The target is a DUF3892 domain-containing protein from Bacilli. Its binding site spans helix, strand and loop, mixing aromatic and aliphatic side chains with charged ones.

Target sequence: MIYATGISFKKDDVQNLESIVQIKLESDDNESWKISEEKINGWYKKEDIHRWLTANMEKGFKIKVKLMPYSELIPVKNNEVKYVRAAADNTDKNNLLKLKTYYEK

Starting nanobody: QLQLVESGGGLVQAGGSMRLSCAASGTSLGPLAGWHRQAPGKQRELVAKIIFEGTTYDDSVKGRFTISRDNTKNTVYLQMNSLKVEDTAVYYCAVVDAIAGEKSYWGQGTQVTVSS

Folding the sequences together gives this model.
Amino acid sequence: MIYATGISFKKDDVQNLESIVQIKLESDDNESWKISEEKINGWYKKEDIHRWLTANMEKGFKIKVKLMPYSELIPVKNNEVKYVRAAADNTDKNNLLKLKTYYEK
Amino acid sequence: QLQLVESGGGLVQAGGSMRLSCAASGTSLGPLAGWHRQAPGKQRELVAKIIFEGTTYDDSVKGRFTISRDNTKNTVYLQMNSLKVEDTAVYYCAVVDAIAGEKSYWGQGTQVTVSS
């Protein structure tokens, strides 16, 4: 399973789903997401994650937020802004925004 | 079952270029793919990897080799420029499945021989 474990923002930006710059992704130790010693573990641009989910989510590709209830990420577009959100229950605050926050240099 | 067909290898003169292809059939490519190589008498080593849109290269090939992926063709590529005799090896593509992500897959290997 691939988990989202952190989010980043530019310093001084408003912090919402659309202003996320990068998402920290970590695969578990299941061999399905590694090749030799190479695995998914690092920071990836939200737009790249959006593009990948758009192409592969219907085929069973999943990324989960590593925070209860472990909802899947889904790709979202608002006007020309491509981003992601946790599959929500329409609550006030998305679980993706509850992950540990980091700042771009 | 995902199956891989590697192609594009062969003999090339030093300073030349070559493009390797790794076409997947049976299912879609996952976000992680890479090229490894093994020269005679040496251990298999990572040459290049791609994770989503991010690429990473071994220092010996930086600026000369480019990994890319075409998801519409289910194919991973390695463009090799300014080839050196030291690049002579069997090249292996390795991929993960996009669906369920059950295991990694390795190609059978393609020989690249760089002559001076």
């Amino acid at each position: 399973m691939i988990y989202a474990t952190g989010i980043s923002f530019k310093k001084d930006d408003v912090q919402n789903l659309e202003s996320i710059v990068q998402i920290k992704l970590e695969s578990d130790d299941n061999e399905s997401w590694k090749i030799s010693e190479e695995k998914i573990n690092g920071w990836y641009k939200k737009e790249d994650i959006h593009r990948w989910l758009t192409a592969n989510m219907e085929k069973g590709f999943k990324i989960k937020v590593k925070l209860m209830p472990y909802s899947e990420l889904i790709p979202v577009k608002n006007n020309e802004v491509k981003y992601v959100r946790a599959a929500a229950d329409n609550t006030d605050k998305n679980n993706l925004l509850k992950l540990k926050t980091y700042y771009e240099k | 079952q995902l199956q891989l067909v590697e192609s594009g290898g062969g003999l090339v003169q030093a300073g030349g270029s070559m493009r390797l292809s790794c076409a997947a059939s049976g299912t879609s490519l996952g976000p992680l793919a890479g090229w490894h190589r093994q020269a005679p008498g040496k251990q298999r080593e990572l040459v290049a990897k791609i994770i989503f849109e991010g690429t990473t290269y071994d220092d010996s090939v930086k600026g000369r080799f480019t990994i890319s992926r075409d998801n519409t063709k289910n194919t991973v590529y390695l463009q090799m420029n300014s080839l050196k005799v030291e690049d002579t090896a069997v090249y292996y593509c390795a991929v993960v499945d996009a669906i369920a992500g059950e295991k990694s897959y390795w190609g059978q290997g393609t020989q690249v021989t760089v002559s001076s």

All structures and binding effects here are computational estimates that only experiments could confirm. Numbering runs sequentially along each chain, without an antibody scheme. Every mutation is in the binder, and each variant is compared with the baseline, the best design so far.

## Variant 1: P31L

Q: P31 in CDR1 rests against target W33, I40, W52 and F61. Does P31L sacrifice predicted binding strength?

A: Yes, severely, and no reliable binding mode emerges. Proline's compact, rigid ring probably fits this hydrophobic cluster in a way leucine cannot.

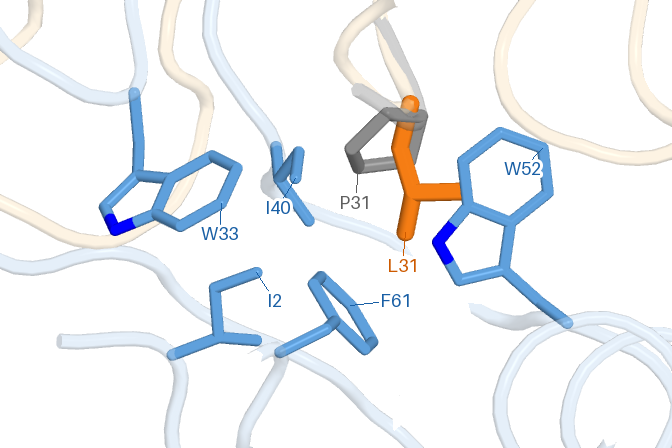
P31L overlaid on the earlier pose near target W33, I40, W52 and F61, with the old side chain gray, the new orange and target residues blue. These views use one predicted model apiece and draw its polar contacts as dashes; only those that persist from model to model count as bonds in the text.

## Variant 2: P31W

Q: P31W offers the same cluster an aromatic ring. Would it outcompete the baseline?

A: No, it is predicted to lose badly, with its placement uncertain. Both larger hydrophobic replacements fail, suggesting that shape matters more here than greasiness.

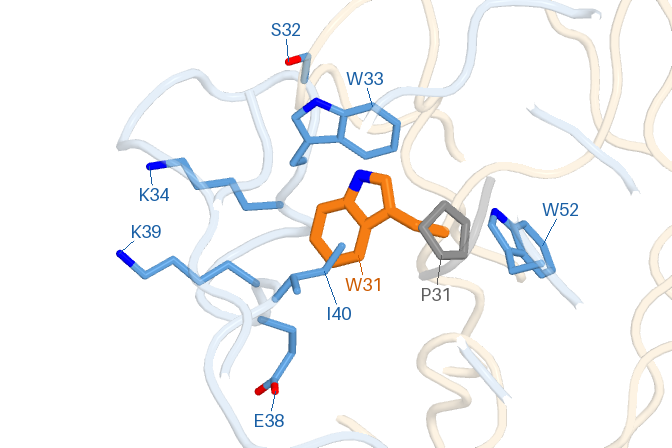
P31W overlaid on the earlier pose near target W33, I40 and W52.

## Variant 3: G54T

Q: G54 in CDR2 has no consistent target contact. Good or bad for binding: G54T?

A: Good, by prediction. Threonine reaches target Y44, plausibly adding packing where glycine has no side chain to offer, and binder I99 gains contact with target G60. G54T joins the baseline.

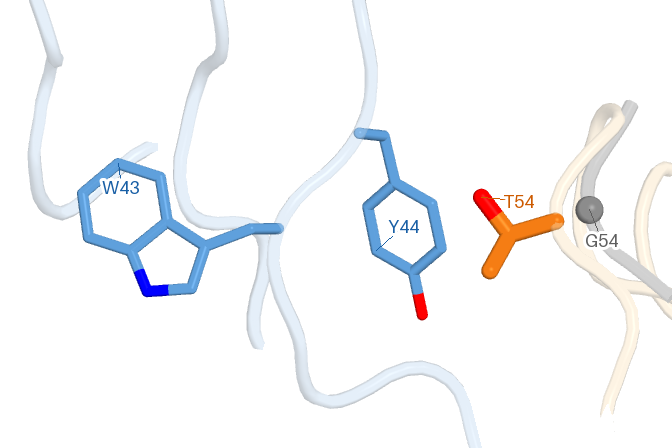
G54T beside target W43 and Y44.

## Variant 4: A100F

Q: A100 in CDR3 grazes target W33. Does A100F damage binding?

A: It does; modelled binding suffers. Phenylalanine finds no lasting partner, and binder I99 loses target G60. The added bulk apparently buys no packing.

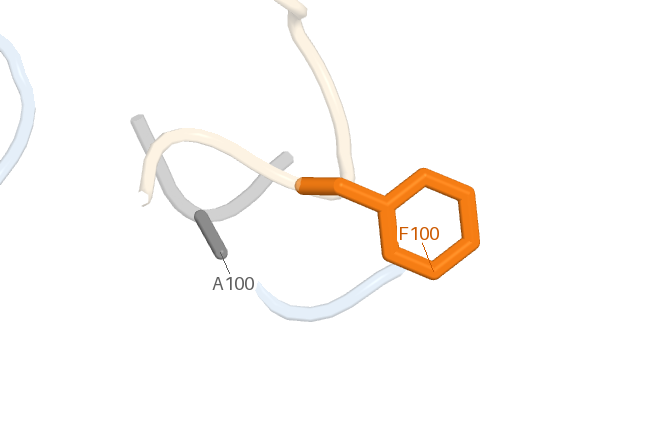
A100F, with the old binder overlaid on the new pose and no target residue close enough to draw.

## Variant 5: E53K

Q: E53 in CDR2 forms a salt bridge with target R51 while lying near the like-charged target D48. Does E53K sacrifice binding strength?

A: Yes, predicted strength falls sharply. Lysine still touches target D48 but puts a positive charge beside R51, and binder I99 loses target K59 and G60. Pairing with the arginine seems to matter more than avoiding the aspartate.

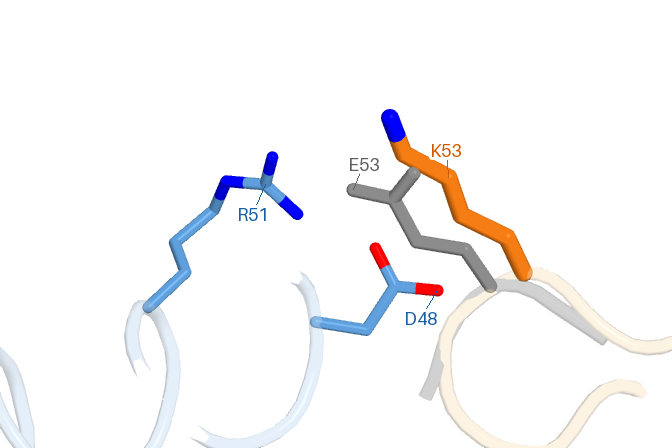
E53K with target D48 and R51.

## Variant 6: S28Y, G30I, L32W, A98M

Q: S28 hydrogen-bonds to target K59, and L32 lies against target K34, I35 and K39. G30 skims target W52, while A98 skims target W33, N56 and F61. Would S28Y, G30I, L32W and A98M together outcompete the baseline?

A: No, the variant is expected to lose heavily and has no dependable docking. Every mutation adds bulk, so crowding is plausible, but none can be blamed individually.

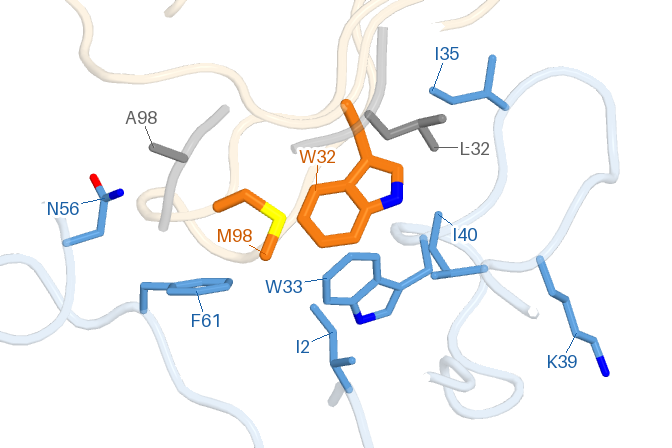
L32W and A98M among target W33, I35, K39, N56 and F61.

## Variant 7: V96Y

Q: V96 in CDR3 contacts target W33 and I35. Good or bad for binding: V96Y?

A: Very bad, in the prediction, which yields no convincing complex. Tyrosine is probably too large for the space against this target loop.

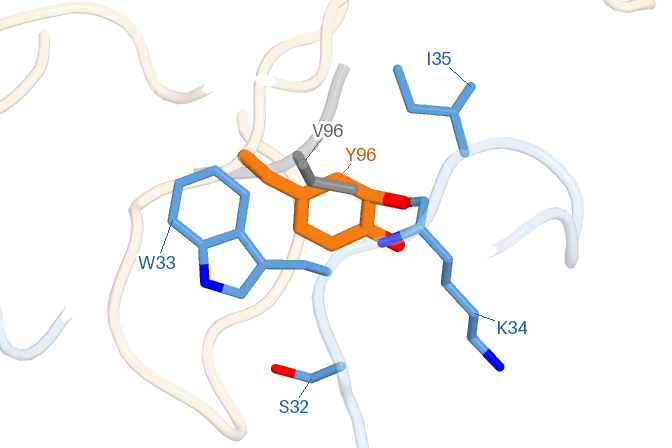
V96Y beside target S32, W33, K34 and I35.

## Variant 8: F52Y

Q: F52 in CDR2 nestles among target L25, Y44, W52 and F61. Does F52Y damage binding?

A: It does; computed binding suffers greatly and the pose becomes unreliable. Tyrosine adds only a hydroxyl, but this hydrophobic pocket may offer it neither room nor a hydrogen-bond partner.

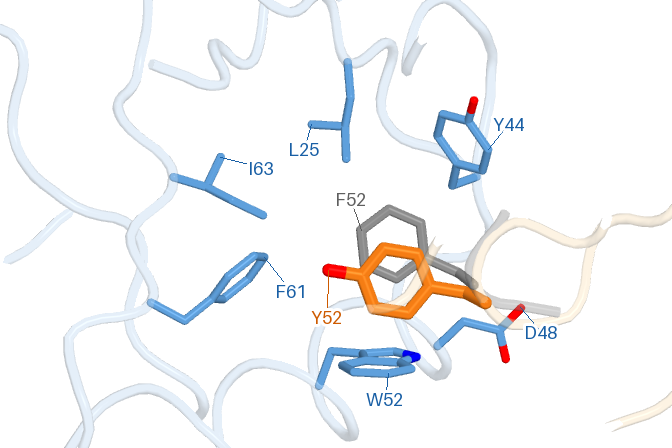
F52Y overlaid on the earlier pose among target L25, Y44, W52 and F61.

## Variant 9: S104T

Q: S104 in CDR3 touches target I35. Does S104T sacrifice binding strength?

A: Yes, predicted strength drops. Threonine hydrogen-bonds to the backbone of target K34, but binder L46 and K49 lose their packing against target E38, and binder A94 loses target I35. The new bond apparently cannot repay those losses.

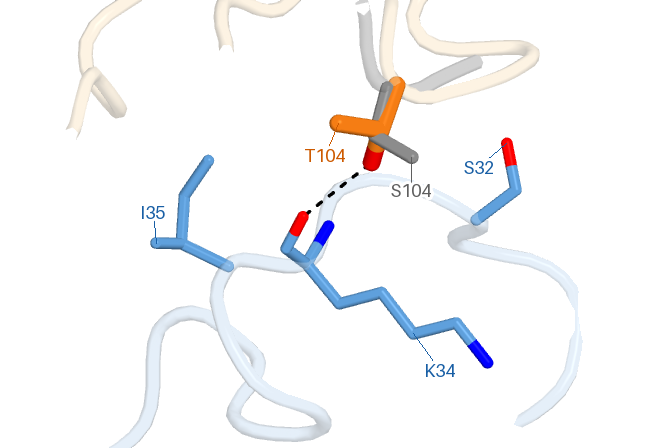
S104T near target S32, K34 and I35.

## Variant 10: F52V

Q: F52V shrinks the side chain held by target L25, Y44, W52 and F61. Would it outcompete the baseline?

A: No, it is predicted to fall far behind, with no trustworthy placement. Valine is hydrophobic but likely too short to fill the pocket.

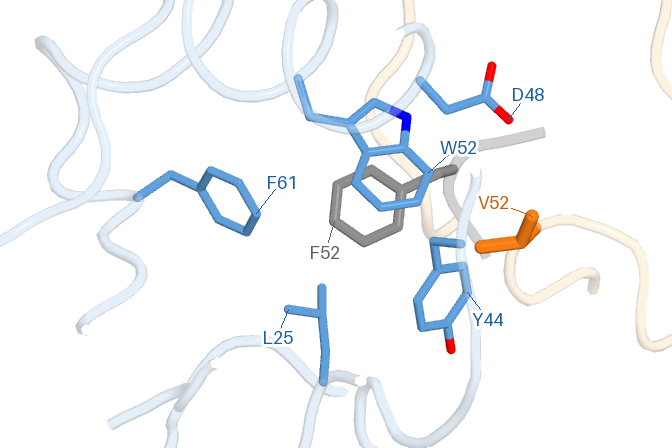
F52V amid target L25, Y44, W52 and F61.

## Variant 11: G30Q

Q: G30 in CDR1 only brushes target W52. Good or bad for binding: G30Q?

A: Very bad, as modelled, and the binding mode is unresolved. So light a contact does not explain this; perhaps the loop needs glycine's small size or backbone freedom.

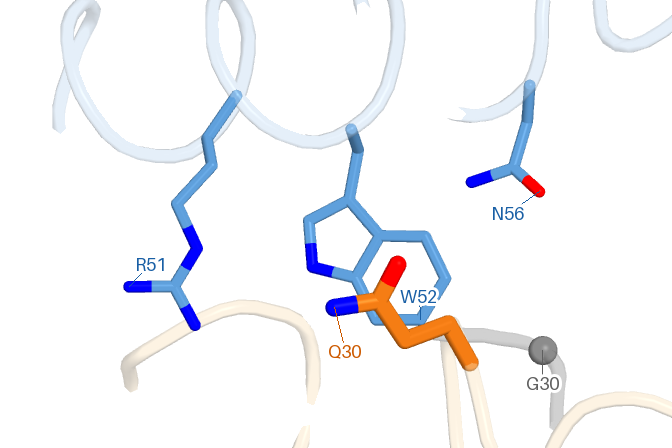
G30Q overlaid on the earlier pose near target R51, W52 and N56.

## Variant 12: K49P

Q: K49 in CDR2 lies against target E38 and forms a salt bridge with it. Does K49P damage binding?

A: It doesn't; predicted binding improves, and K49P enters the baseline. Proline keeps the contact without the bridge. Binder L32 gains target W33 and I40, and binder I51 gains target E38, so better neighbouring packing may outweigh the lost charge pair.

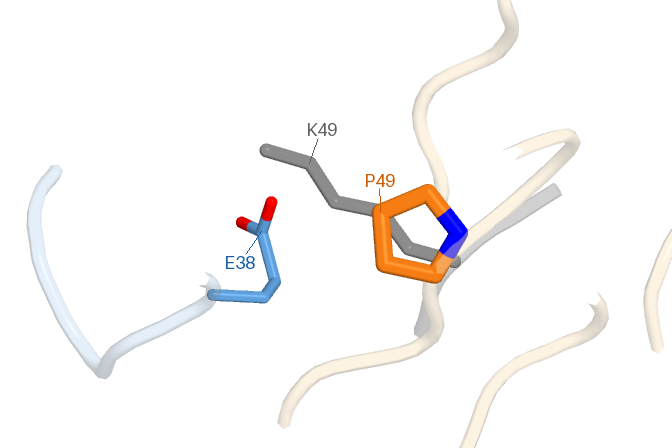
K49P beside target E38.

## Variant 13: L29I, T54I, A94D, A98D

Q: L29 grazes target W52 and N56, while binder T54, A94 and A98 contact target Y44, I35 and K59, respectively. Do L29I, T54I, A94D and A98D together sacrifice binding strength?

A: Yes, the computed loss is large. The isoleucines keep the old contacts, and D98 hydrogen-bonds to target S32 and touches W33, but binder S28 loses its bond to target K59. D94 presses a charge against hydrophobic target I35, a plausible cost that this combination cannot isolate.

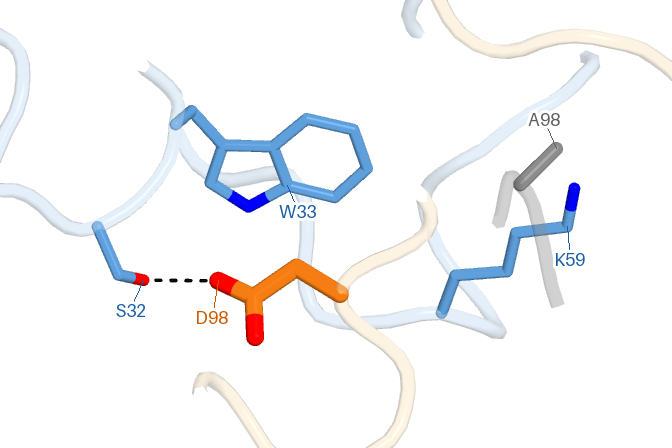
A98D near target S32, W33 and K59, with the old binder overlaid on the new pose.

## Variant 14: D97A

Q: D97 in CDR3 has no regular partner on the target. Would D97A outcompete the baseline?

A: Yes, the prediction is that it would, so it is carried forward. Alanine merely brushes target W33, but binder A100 now rests on that residue and forms a backbone-to-backbone hydrogen bond with target K59. Binder P31 gains target I40, while binder S28 loses its bond to K59. Removing the aspartate may let CDR3 settle closer.

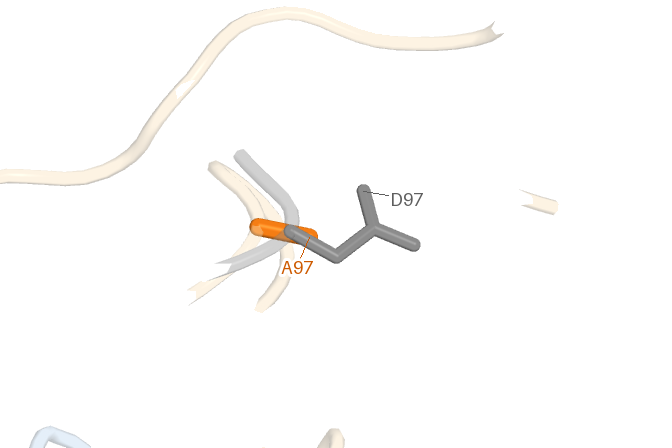
D97A, with no target residue close enough to draw.

## Variant 15: S28D, P49K, V96I, E102G

Q: S28 and E102 lightly touch target K59 and S32, respectively. P49 contacts target E38, and V96 contacts target W33 and I35. Good or bad for binding: S28D, P49K, V96I and E102G together?

A: Good, by prediction, and this becomes the baseline. D28 forms a salt bridge with target K59, and the restored K49 forms one with target E38. I96 extends its packing to target K34, while G102 skims target S32 and W33. Charge pairing and fuller packing may outweigh contacts lost by binder P31 and L32, though no single mutation can take the credit.

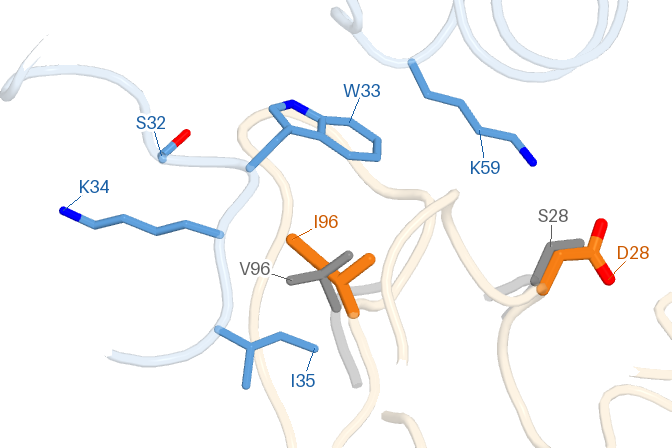
V96I and S28D with target W33, K34, I35 and K59.

## Variant 16: L32F

Q: L32 in CDR1 now sits against target I35, K39 and I40. Does L32F damage binding?

A: It does; predicted binding suffers badly. Phenylalanine contacts target I2, W33 and I40, and the pose shifts. Binder P31, K49 and F52 lose packing with target W33, E38 and I40, respectively, suggesting that the ring pushes the interface out of register.

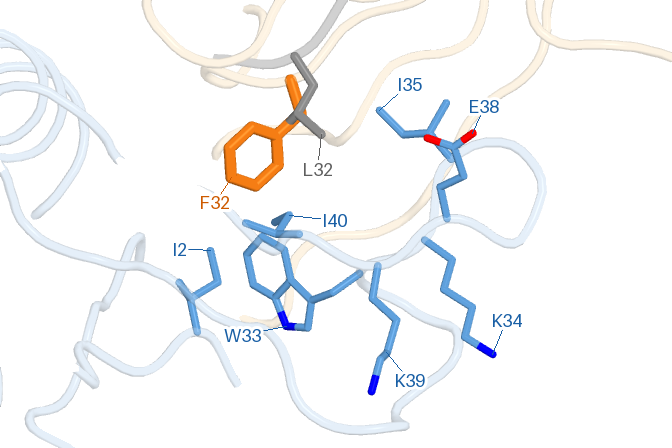
L32F among target I2, W33, I35, K39 and I40.

## Variant 17: S104A

Q: S104 still touches target I35. Does S104A sacrifice binding strength?

A: No, predicted strength is about the same, and the baseline keeps serine. Alanine maintains that contact. Given threonine's poorer showing, small size seems to matter more than the hydroxyl.

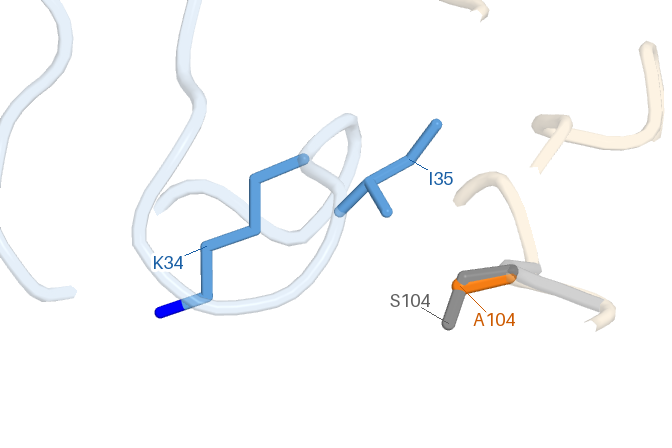
S104A beside target K34 and I35.

## Variant 18: F52V

Q: In the present baseline, F52 contacts target L25, I40, Y44, W52 and F61. Would F52V outcompete it?

A: No, it is again predicted to lose heavily, without a credible pose. Gains elsewhere apparently cannot make up for an underfilled pocket.

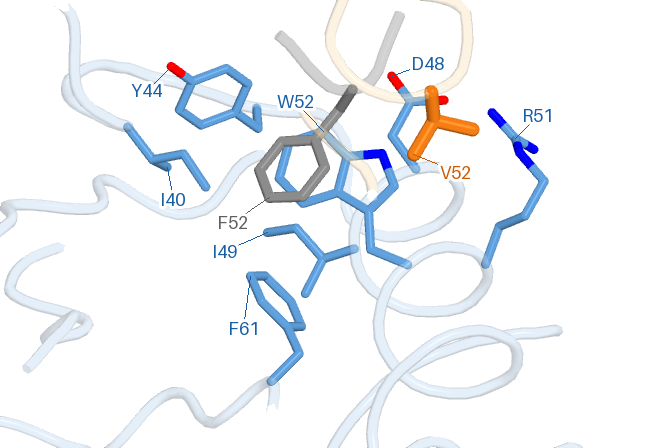
F52V among target I40, Y44, W52 and F61.

## What the target wants

The best design overall is variant 15, predicted to bind far better than the start and with a confidently modelled interface. It carries S28D, G54T, V96I, D97A and E102G, with position 49 back to lysine.

Final sequence: QLQLVESGGGLVQAGGSMRLSCAASGTDLGPLAGWHRQAPGKQRELVAKIIFETTTYDDSVKGRFTISRDNTKNTVYLQMNSLKVEDTAVYYCAVIAAIAGGKSYWGQGTQVTVSS

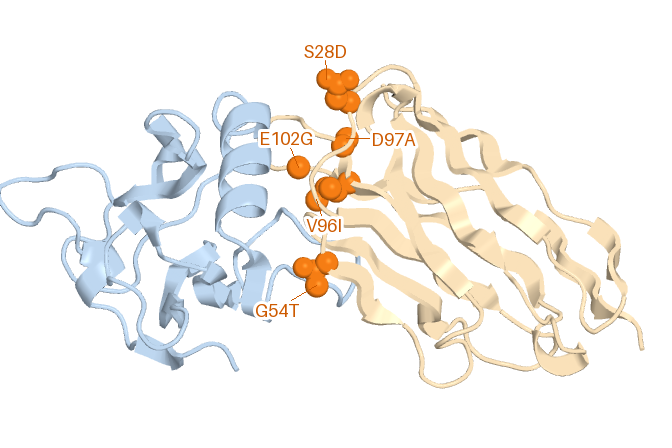
The final complex, with the target pale blue, the binder pale orange and side chains that differ from the start as orange spheres.

The predictions favor a closely fitted hydrophobic core. Binder F52 fills the pocket of target L25, I40, Y44, W52 and F61, and binder P31 meets target W33, W52 and F61. Aliphatic binder residues at 32 and 96, with small ones at 94 and 104, cover target I35.

Around that core, they favor threonine at binder position 54 against target Y44, alanine over aspartate at 97, glycine at 30, and glutamate at 53 facing target R51. Binder D28 and K49 pair with target K59 and E38, although neither bridge is shown to help on its own, and proline also serves at 49.

The predictions disfavor extra bulk at binder positions 30 to 32, 100 and 104, tyrosine at 96, a positive charge at 53, and either shrinking F52 or giving it a hydroxyl.